# Antibody variants against a DUF6275 family protein

The target is a DUF6275 family protein from Micrococcaceae.

Target sequence: MSEQDADQFLRKAKDAVITVEYPHHQFIPNELYVVWFCKALGNWKALVSTDVWDGAYWEVTYNGAKQEAYVDTYKKLSNVCIPDRT

Starting antibody Fv, with each chain numbered sequentially: VH: QVQLVQSGAEVRKPGASVTVSCKTSGYTFTDYFMVWVRQAPGQGLEWMGVISALYNLAYFAQKFKGRVTLTRDTSTSTVFMELSSLRSDDTAIYYCARGYYDDSTNSYSYALAFWGQGTLVTVSS VL: DIVMTQSPLSLPVTPGEAASISCRSSQSLPDYNGKYRLDWYLQKPGQSPQLLIYLASNRFTGVPHRFSGSGSGTEFTLKISRVEAEDVGVYYCMQHHKIPTFGQGTKVEIK

The predicted pose of the binder on its target:
Amino acid sequence: MSEQDADQFLRKAKDAVITVEYPHHQFIPNELYVVWFCKALGNWKALVSTDVWDGAYWEVTYNGAKQEAYVDTYKKLSNVCIPDRT
Amino acid sequence: QVQLVQSGAEVRKPGASVTVSCKTSGYTFTDYFMVWVRQAPGQGLEWMGVISALYNLAYFAQKFKGRVTLTRDTSTSTVFMELSSLRSDDTAIYYCARGYYDDSTNSYSYALAFWGQGTLVTVSS
Amino acid sequence: DIVMTQSPLSLPVTPGEAASISCRSSQSLPDYNGKYRLDWYLQKPGQSPQLLIYLASNRFTGVPHRFSGSGSGTEFTLKISRVEAEDVGVYYCMQHHKIPTFGQGTKVEIK
């Protein structure tokens, strides 16, 4: 995959998050980062996160045949400190 | 050169629907959101809604929910705004507008840098 | 919805004088890496609106340096250091932190 091809998919992944989050926070691309992505033929999947919100992730799945994306939103429900020492 | 060219003026009776088109050129159509703004005679600007050209997903100001539909045709690089159940207070100039790419932050800005010429919609009995 | 309130609503000026327009939001707009989602537009008579200032303080391309924006939280200001005849029109602020809303406009005219 060329560097230009990877940049296009990273942008599309971020744009999917921006699109679905528009009414809550109008993210700009540099507020988001792609944790990982994979592409096979015309389909791709990416995990997107942000430093703007603690504990937020979006899993973006693109179906090339349908030309549509699915965005799963994940939010941290809890954070508990478990000390290692007594 | 970015251009947003809107369809011509429309006259409608109350209760009808109207569709205004916004044909785009000079940029990659699917890279940007398109916003619709209206302005009644002698009044201020009113934000109506936005559409993602890439994903065909739209959001609206609460006032317009249920009456406005935004669609697009990627093959013609055109966005369409349909307003239904028209009332006389829907008489206004309707604008399409687009954000821009901010080279200084290497990212998109949602400030409305490019505007169509406006389309007058007159609703009268 | 976030209500944007502009003042003054009418601003007659003499060319060469400074002008100041304020915009207050009903909710605090968050600081986003030193930027606020608040823009300023000018609509000259008979024309479409044009972008002047984005993210509270950044001049859009081609906008003269006599225009400047500032502010934070709930209070934002557009200043024109020396008003020229071509600056007449209606000025609007718009927030886009949430579903965007415009202020009611400030008409600047030569007295």

All structures and binding outcomes here are computed predictions, with no affinity measurements behind them.

## 1. Heavy Y55V

Heavy Y55V appears detrimental to predicted binding. In the starting design, this CDR-H2 tyrosine lies against D15, A16 and T19 on a target helix and hydrogen-bonds to the backbone of target K12. Valine cannot be placed with confidence, so its contacts are unknown, but such a short side chain probably cannot cover the same surface. Y55 stays.

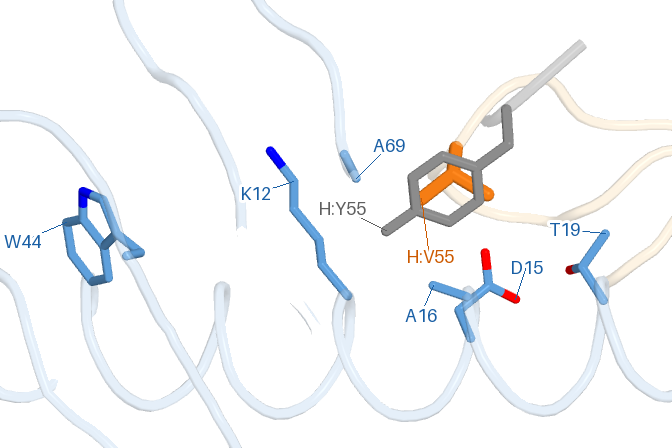
Heavy Y55V near target K12, D15, A16, T19, W44 and A69, with the old side chain gray, the new one orange and target residues blue. Here and below, any dashes link polar atoms that lie close in one sampled model; the text follows the consensus of the predictions, so the two can differ.

## 2. Heavy L54S

Next to the parent sequence, the heavy L54S variant is predicted to bind the target better. Leucine and serine both touch target D15 from CDR-H2, so the contacts alone do not explain the gain. A small hydroxyl-bearing residue is plausibly a better neighbor for a carboxylate than a bulky hydrocarbon is. S54 is carried forward.

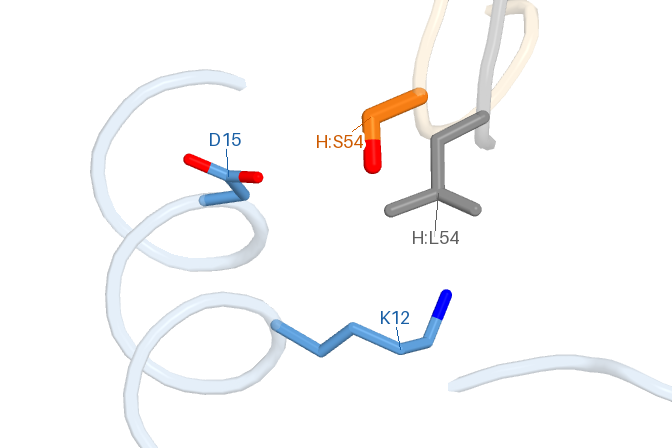
Heavy L54S with target K12 and D15.

## 3. Heavy S52W

Predicted binding after heavy S52W is sharply reduced. The CDR-H2 serine sits against target T19 and hydrogen-bonds to it, whereas tryptophan has no reliable modelled placement. The likely difficulty is space, since a large indole replaces a small side chain already in contact with the helix. S52 stays.

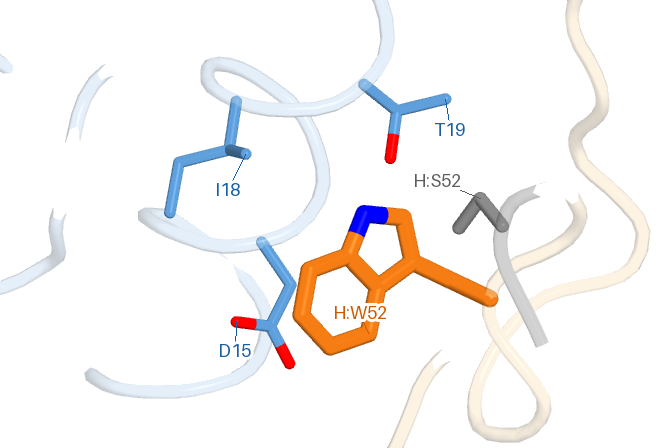
Heavy S52W with target D15, I18 and T19.

## 4. Heavy L57K

For heavy L57K, the prediction is improved binding relative to the parent sequence. This CDR-H2 position rests on target T19 before and after, while light Y32 loses its contact with target V52. Lysine may preserve the packing through its methylene groups while offering a charged tip to water, although no new contact accounts for the gain. K57 joins the parent sequence.

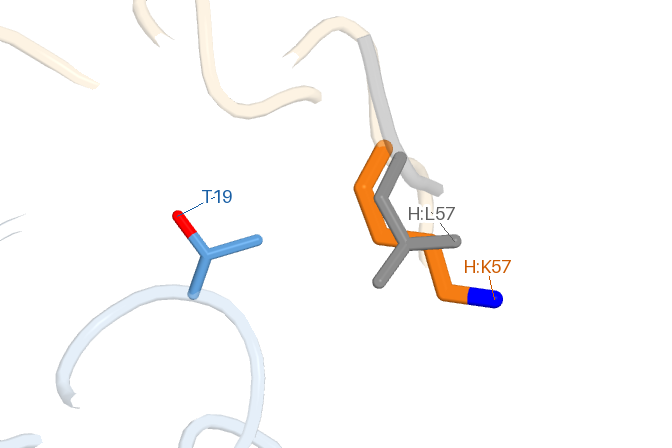
Heavy L57K with target T19.

## 5. Heavy S107Q

Heavy S107Q appears inconsequential for predicted binding. The CDR-H3 serine has no persistent contact with the target, and the longer glutamine only grazes target N30. So light a touch presumably adds little, and the mutation is not adopted here.

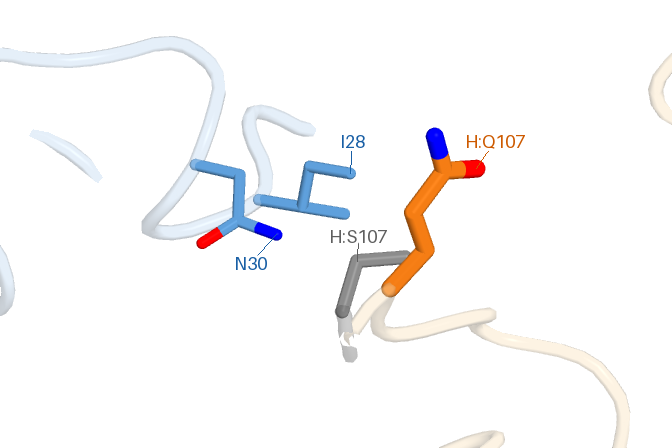
Heavy S107Q with target I28 and N30.

## 6. Heavy S54L + heavy N106Y + heavy S107Y + light K98Q

Next to the parent sequence, the heavy S54L + heavy N106Y + heavy S107Y + light K98Q variant is predicted to bind far worse. In the parent model, heavy S54 now hydrogen-bonds to target K12 and D15, which leucine only brushes. The backbone hydrogen bonds from heavy N106 to target N30 and from light K98, in CDR-L3, to target Q26 also dwindle to faint contacts.

Heavy Y107 gains packing against target I28, but heavy Y55 loses its packing on target K12, and light H96 loses a backbone hydrogen bond to target Q26. The loss of polar contacts across the site may explain the decline, though no single mutation can be blamed. None is retained.

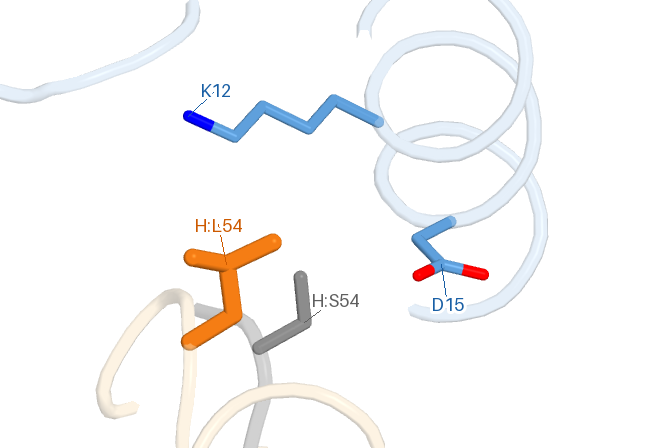
Heavy S54L with target K12 and D15.

## 7. Heavy D31Y + heavy N56G + heavy S107Q + light H97D

Predicted binding after heavy D31Y + heavy N56G + heavy S107Q + light H97D is improved. In CDR-H1, heavy D31 forms a salt bridge with target R11 but also lies near the like-charged target D15. Tyrosine gives up both the bridge and that possible repulsion, while keeping the packing and the backbone hydrogen bond to R11.

Heavy Q107 now rests against target N30. Heavy position 56 has no lasting target contact with either residue, and light position 97 trades a marginal contact with target H24 for one with Q26. Elsewhere, heavy Y108 gains hydrogen bonds to target R11 and, through its backbone, N30, while the bonds from heavy S54 to target D15 and light H96 to target Q26 disappear.

A better-seated CDR-H3 may contribute, but the credit belongs to the set, especially as S107Q alone made no evident difference. All four mutations enter the parent sequence.

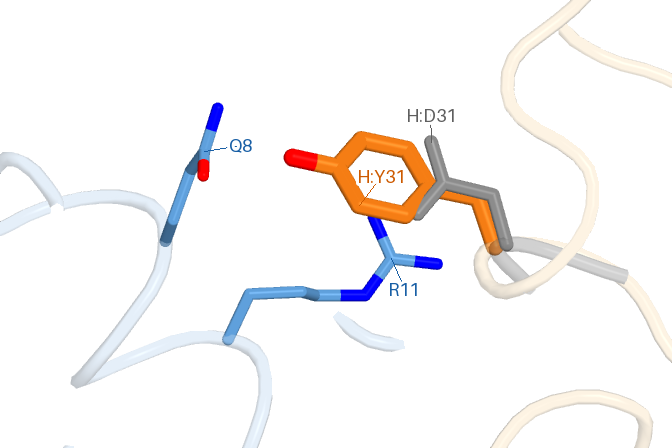
Heavy D31Y with target Q8 and R11.

## 8. Light R37N

For light R37N, the prediction is greatly weakened binding relative to the parent sequence. This CDR-L1 arginine forms a salt bridge with target E31 and hydrogen-bonds to the backbone of target Q26. Asparagine, shorter and uncharged, only skims Q26.

The heavy chain is affected too: Q107 and Y108 lose their contacts with target N30, and Y108 loses its hydrogen bond to target R11. The arginine may therefore help hold the target in position for CDR-H3. R37 stays.

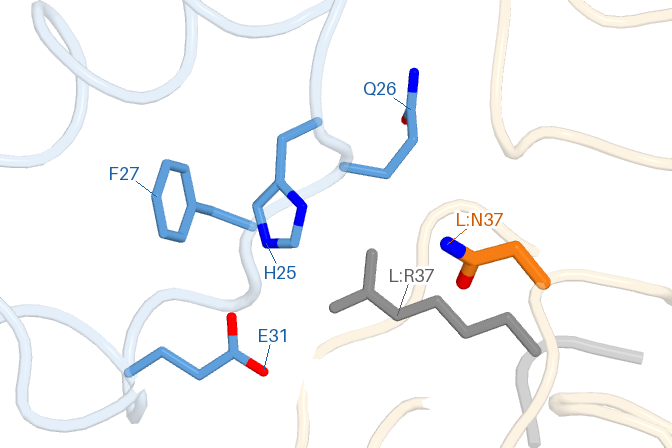
Light R37N with target H25, Q26, F27 and E31.

## 9. Heavy D103E

Heavy D103E appears to leave predicted binding about the same. Neither residue at this CDR-H3 position makes steady contact with the target, so lengthening the side chain while keeping its charge probably changes little at the interface. The parent sequence keeps D103.

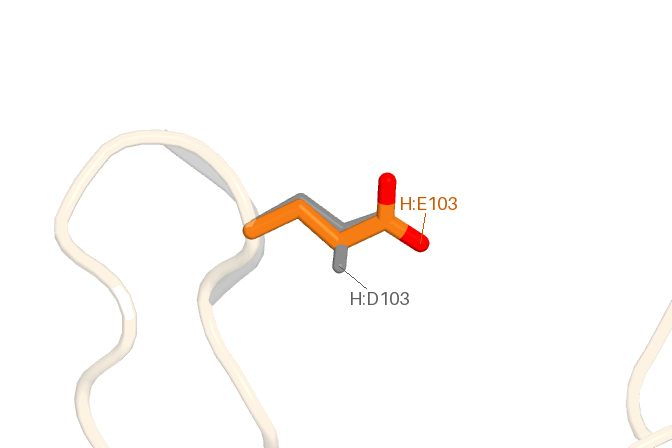
Heavy D103E, with no target residue close enough to be drawn.

## 10. Heavy Y108R

Next to the parent sequence, the heavy Y108R variant is expected to bind worse. The CDR-H3 tyrosine lies against target R11, I28 and P29, with hydrogen bonds to R11 and, through its backbone, N30. Arginine keeps the I28 and P29 packing but loses those bonds and brings a positive charge close to R11.

Replacing a hydrogen-bonding partner with a like charge is a plausible cause, and a regained backbone bond from light H96 to target Q26 does not compensate. Y108 stays.

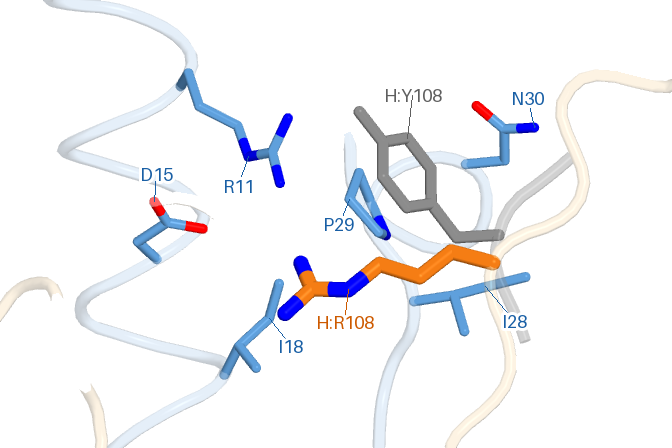
Heavy Y108R with target R11, D15, I18, I28, P29 and N30.

## 11. Heavy Y55F

Predicted binding after heavy Y55F is essentially unchanged. Phenylalanine loses the hydrogen bond to the backbone of target K12 but covers the same target residues: K12, D15, A16, T19 and A69. Neighboring heavy S54 gains hydrogen bonds to K12 and D15, which may offset the loss.

Taken with the valine variant, this suggests that the aromatic ring matters more than its hydroxyl. The parent sequence keeps Y55.

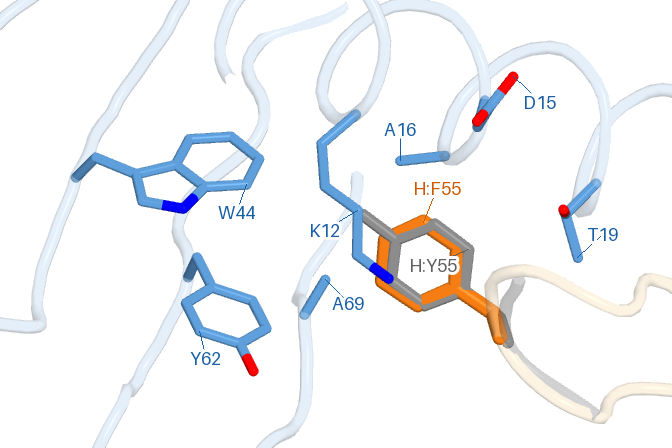
Heavy Y55F with target K12, D15, A16, T19, W44, Y62 and A69.

## 12. Light K98Y

For light K98Y, the prediction is weaker binding than that of the parent sequence. Tyrosine preserves the backbone hydrogen bond to target Q26 and adds packing against target P23. Light R37 and H96 also gain contacts with Q26.

However, heavy Q107 and Y108 lose their contacts with target N30. The light-chain gains may come at the expense of the fit of CDR-H3. K98 stays.

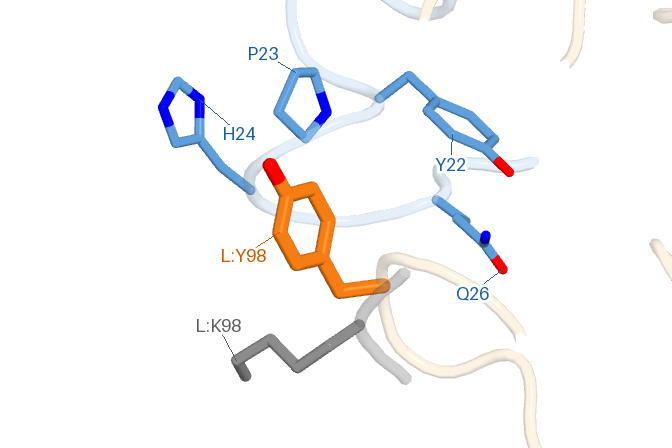
Light K98Y with target Y22, P23, H24 and Q26.

## 13. Heavy S54L

Heavy S54L, now made alone, appears detrimental to predicted binding. Serine touches target D15, while leucine touches both K12 and D15, and heavy F33 and Y59 gain packing on target T19. Yet heavy Q107 and Y108 lose hold of target N30, and Y108 loses its hydrogen bond to target R11.

Serine is thus preferred to leucine in two backgrounds, perhaps because the bulkier group suits this charged patch poorly and shifts the fit. S54 stays.

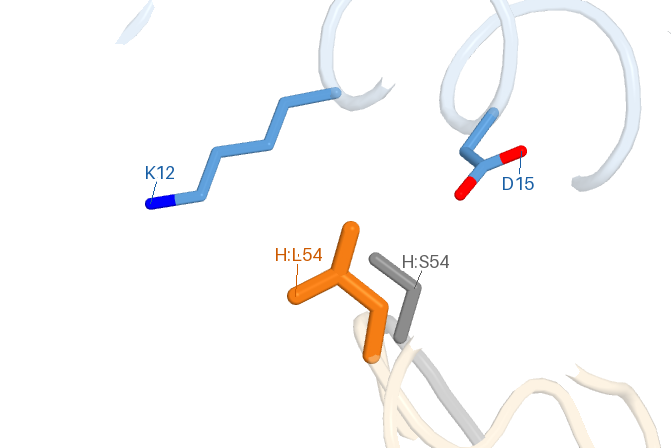
Heavy S54L with target K12 and D15.

## 14. Light K98R

Next to the parent sequence, the light K98R variant is predicted to bind worse. Arginine keeps both the positive charge and the backbone hydrogen bond to target Q26, so the local contacts do not explain the result.

As with tyrosine here, heavy Y108 loses its backbone hydrogen bond to target N30. This hints that bulkier groups at light position 98 disturb the fit elsewhere, and that charge alone is insufficient. K98 stays.

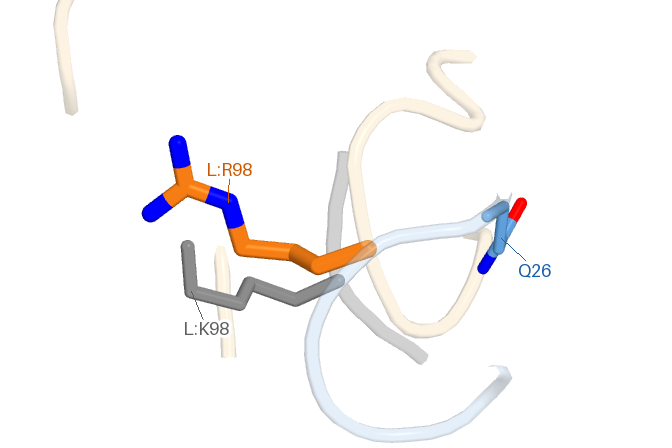
Light K98R with target Q26.

## 15. Light R37G

Predicted binding after light R37G is reduced. Glycine makes no steady target contact, giving up the salt bridge to E31 and the hydrogen bond to the Q26 backbone. Light Y32 gains contact with target V52 and light H96 with Q26, but heavy N106 and Q107 lose their contacts with target N30, and heavy Y108 its hydrogen bond to target R11.

Both replacements of R37 point to a need for its reach and charge, although the contacts do not establish why asparagine costs more than glycine. R37 stays.

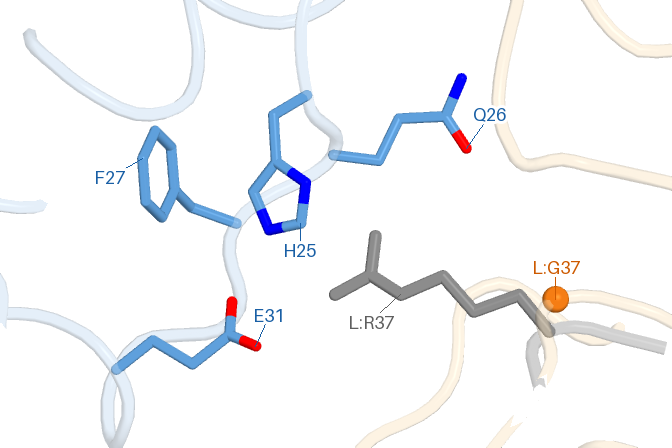
Light R37G with target H25, Q26, F27 and E31.

## 16. Heavy S52Y

For heavy S52Y, the prediction is greatly weakened binding relative to the parent sequence. Tyrosine lies against target I18 and T19 but lacks serine's hydrogen bond to T19. Nearby, heavy Y55 loses its packing on T19 and heavy Y59 its hydrogen bond to the backbone of target V20. Heavy Q107 also leaves target N30, while light H96 gains hydrogen bonds to target Q26.

Together with the tryptophan variant, this suggests that a large ring here pries CDR-H2 away from the helix. S52 stays.

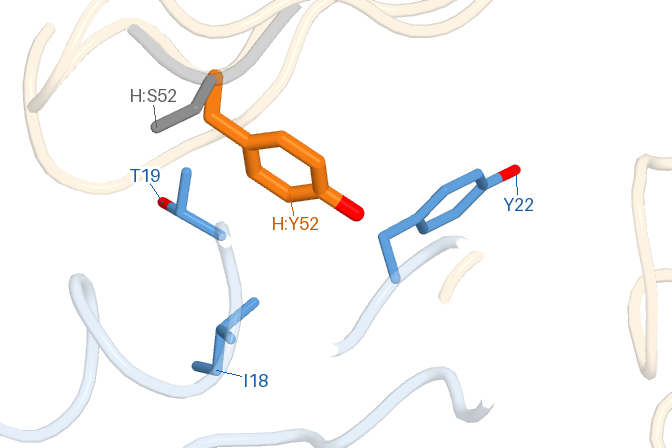
Heavy S52Y with target I18, T19 and Y22.

## The resulting design

The best design overall is variant 7, which carries heavy D31Y + L54S + N56G + L57K + S107Q and light H97D. It is predicted to bind far better than the starting design, and its interface is modelled with confidence.

Final sequence: VH: QVQLVQSGAEVRKPGASVTVSCKTSGYTFTYYFMVWVRQAPGQGLEWMGVISASYGKAYFAQKFKGRVTLTRDTSTSTVFMELSSLRSDDTAIYYCARGYYDDSTNQYSYALAFWGQGTLVTVSS VL: DIVMTQSPLSLPVTPGEAASISCRSSQSLPDYNGKYRLDWYLQKPGQSPQLLIYLASNRFTGVPHRFSGSGSGTEFTLKISRVEAEDVGVYYCMQHDKIPTFGQGTKVEIK

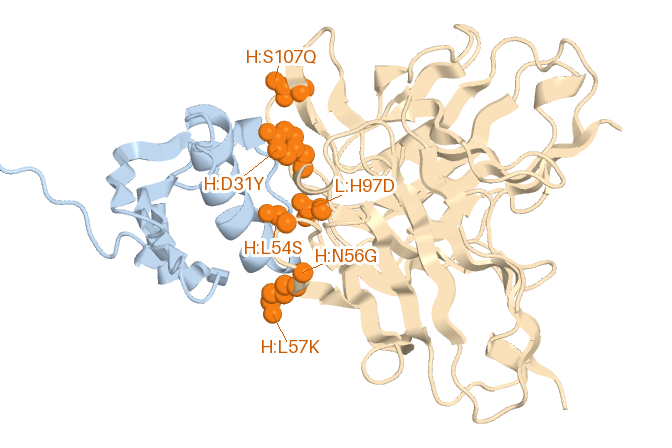
The final complex, with the target pale blue, the binder pale orange and side chains that differ from the start as orange spheres.

## What the target wants from a binder

Along the target helix from K12 to T19, the predictions favor an aromatic ring at heavy 55, serine at heavy 52 and 54, and lysine over leucine at heavy 57. Target Y22 is surrounded by heavy F33, W47, V50, Y59 and Y110 and light I99, a largely hydrophobic cluster that no variant mutates.

Around the target stretch from Q26 to E31, they favor a long, positive arginine at light 37 to reach E31, lysine at light 98, and tyrosine at heavy 108 to span R11, I28 and P29. Heavy Y110 also packs along this stretch, and contact between CDR-H3 and target N30 tends to accompany the better outcomes.

The predictions disfavor large rings at heavy 52, leucine at heavy 54, valine at heavy 55, a positive charge facing target R11, a shortened side chain at light 37, and tyrosine or arginine at light 98. Extra local packing is not enough when hydrogen bonds elsewhere in the interface are lost.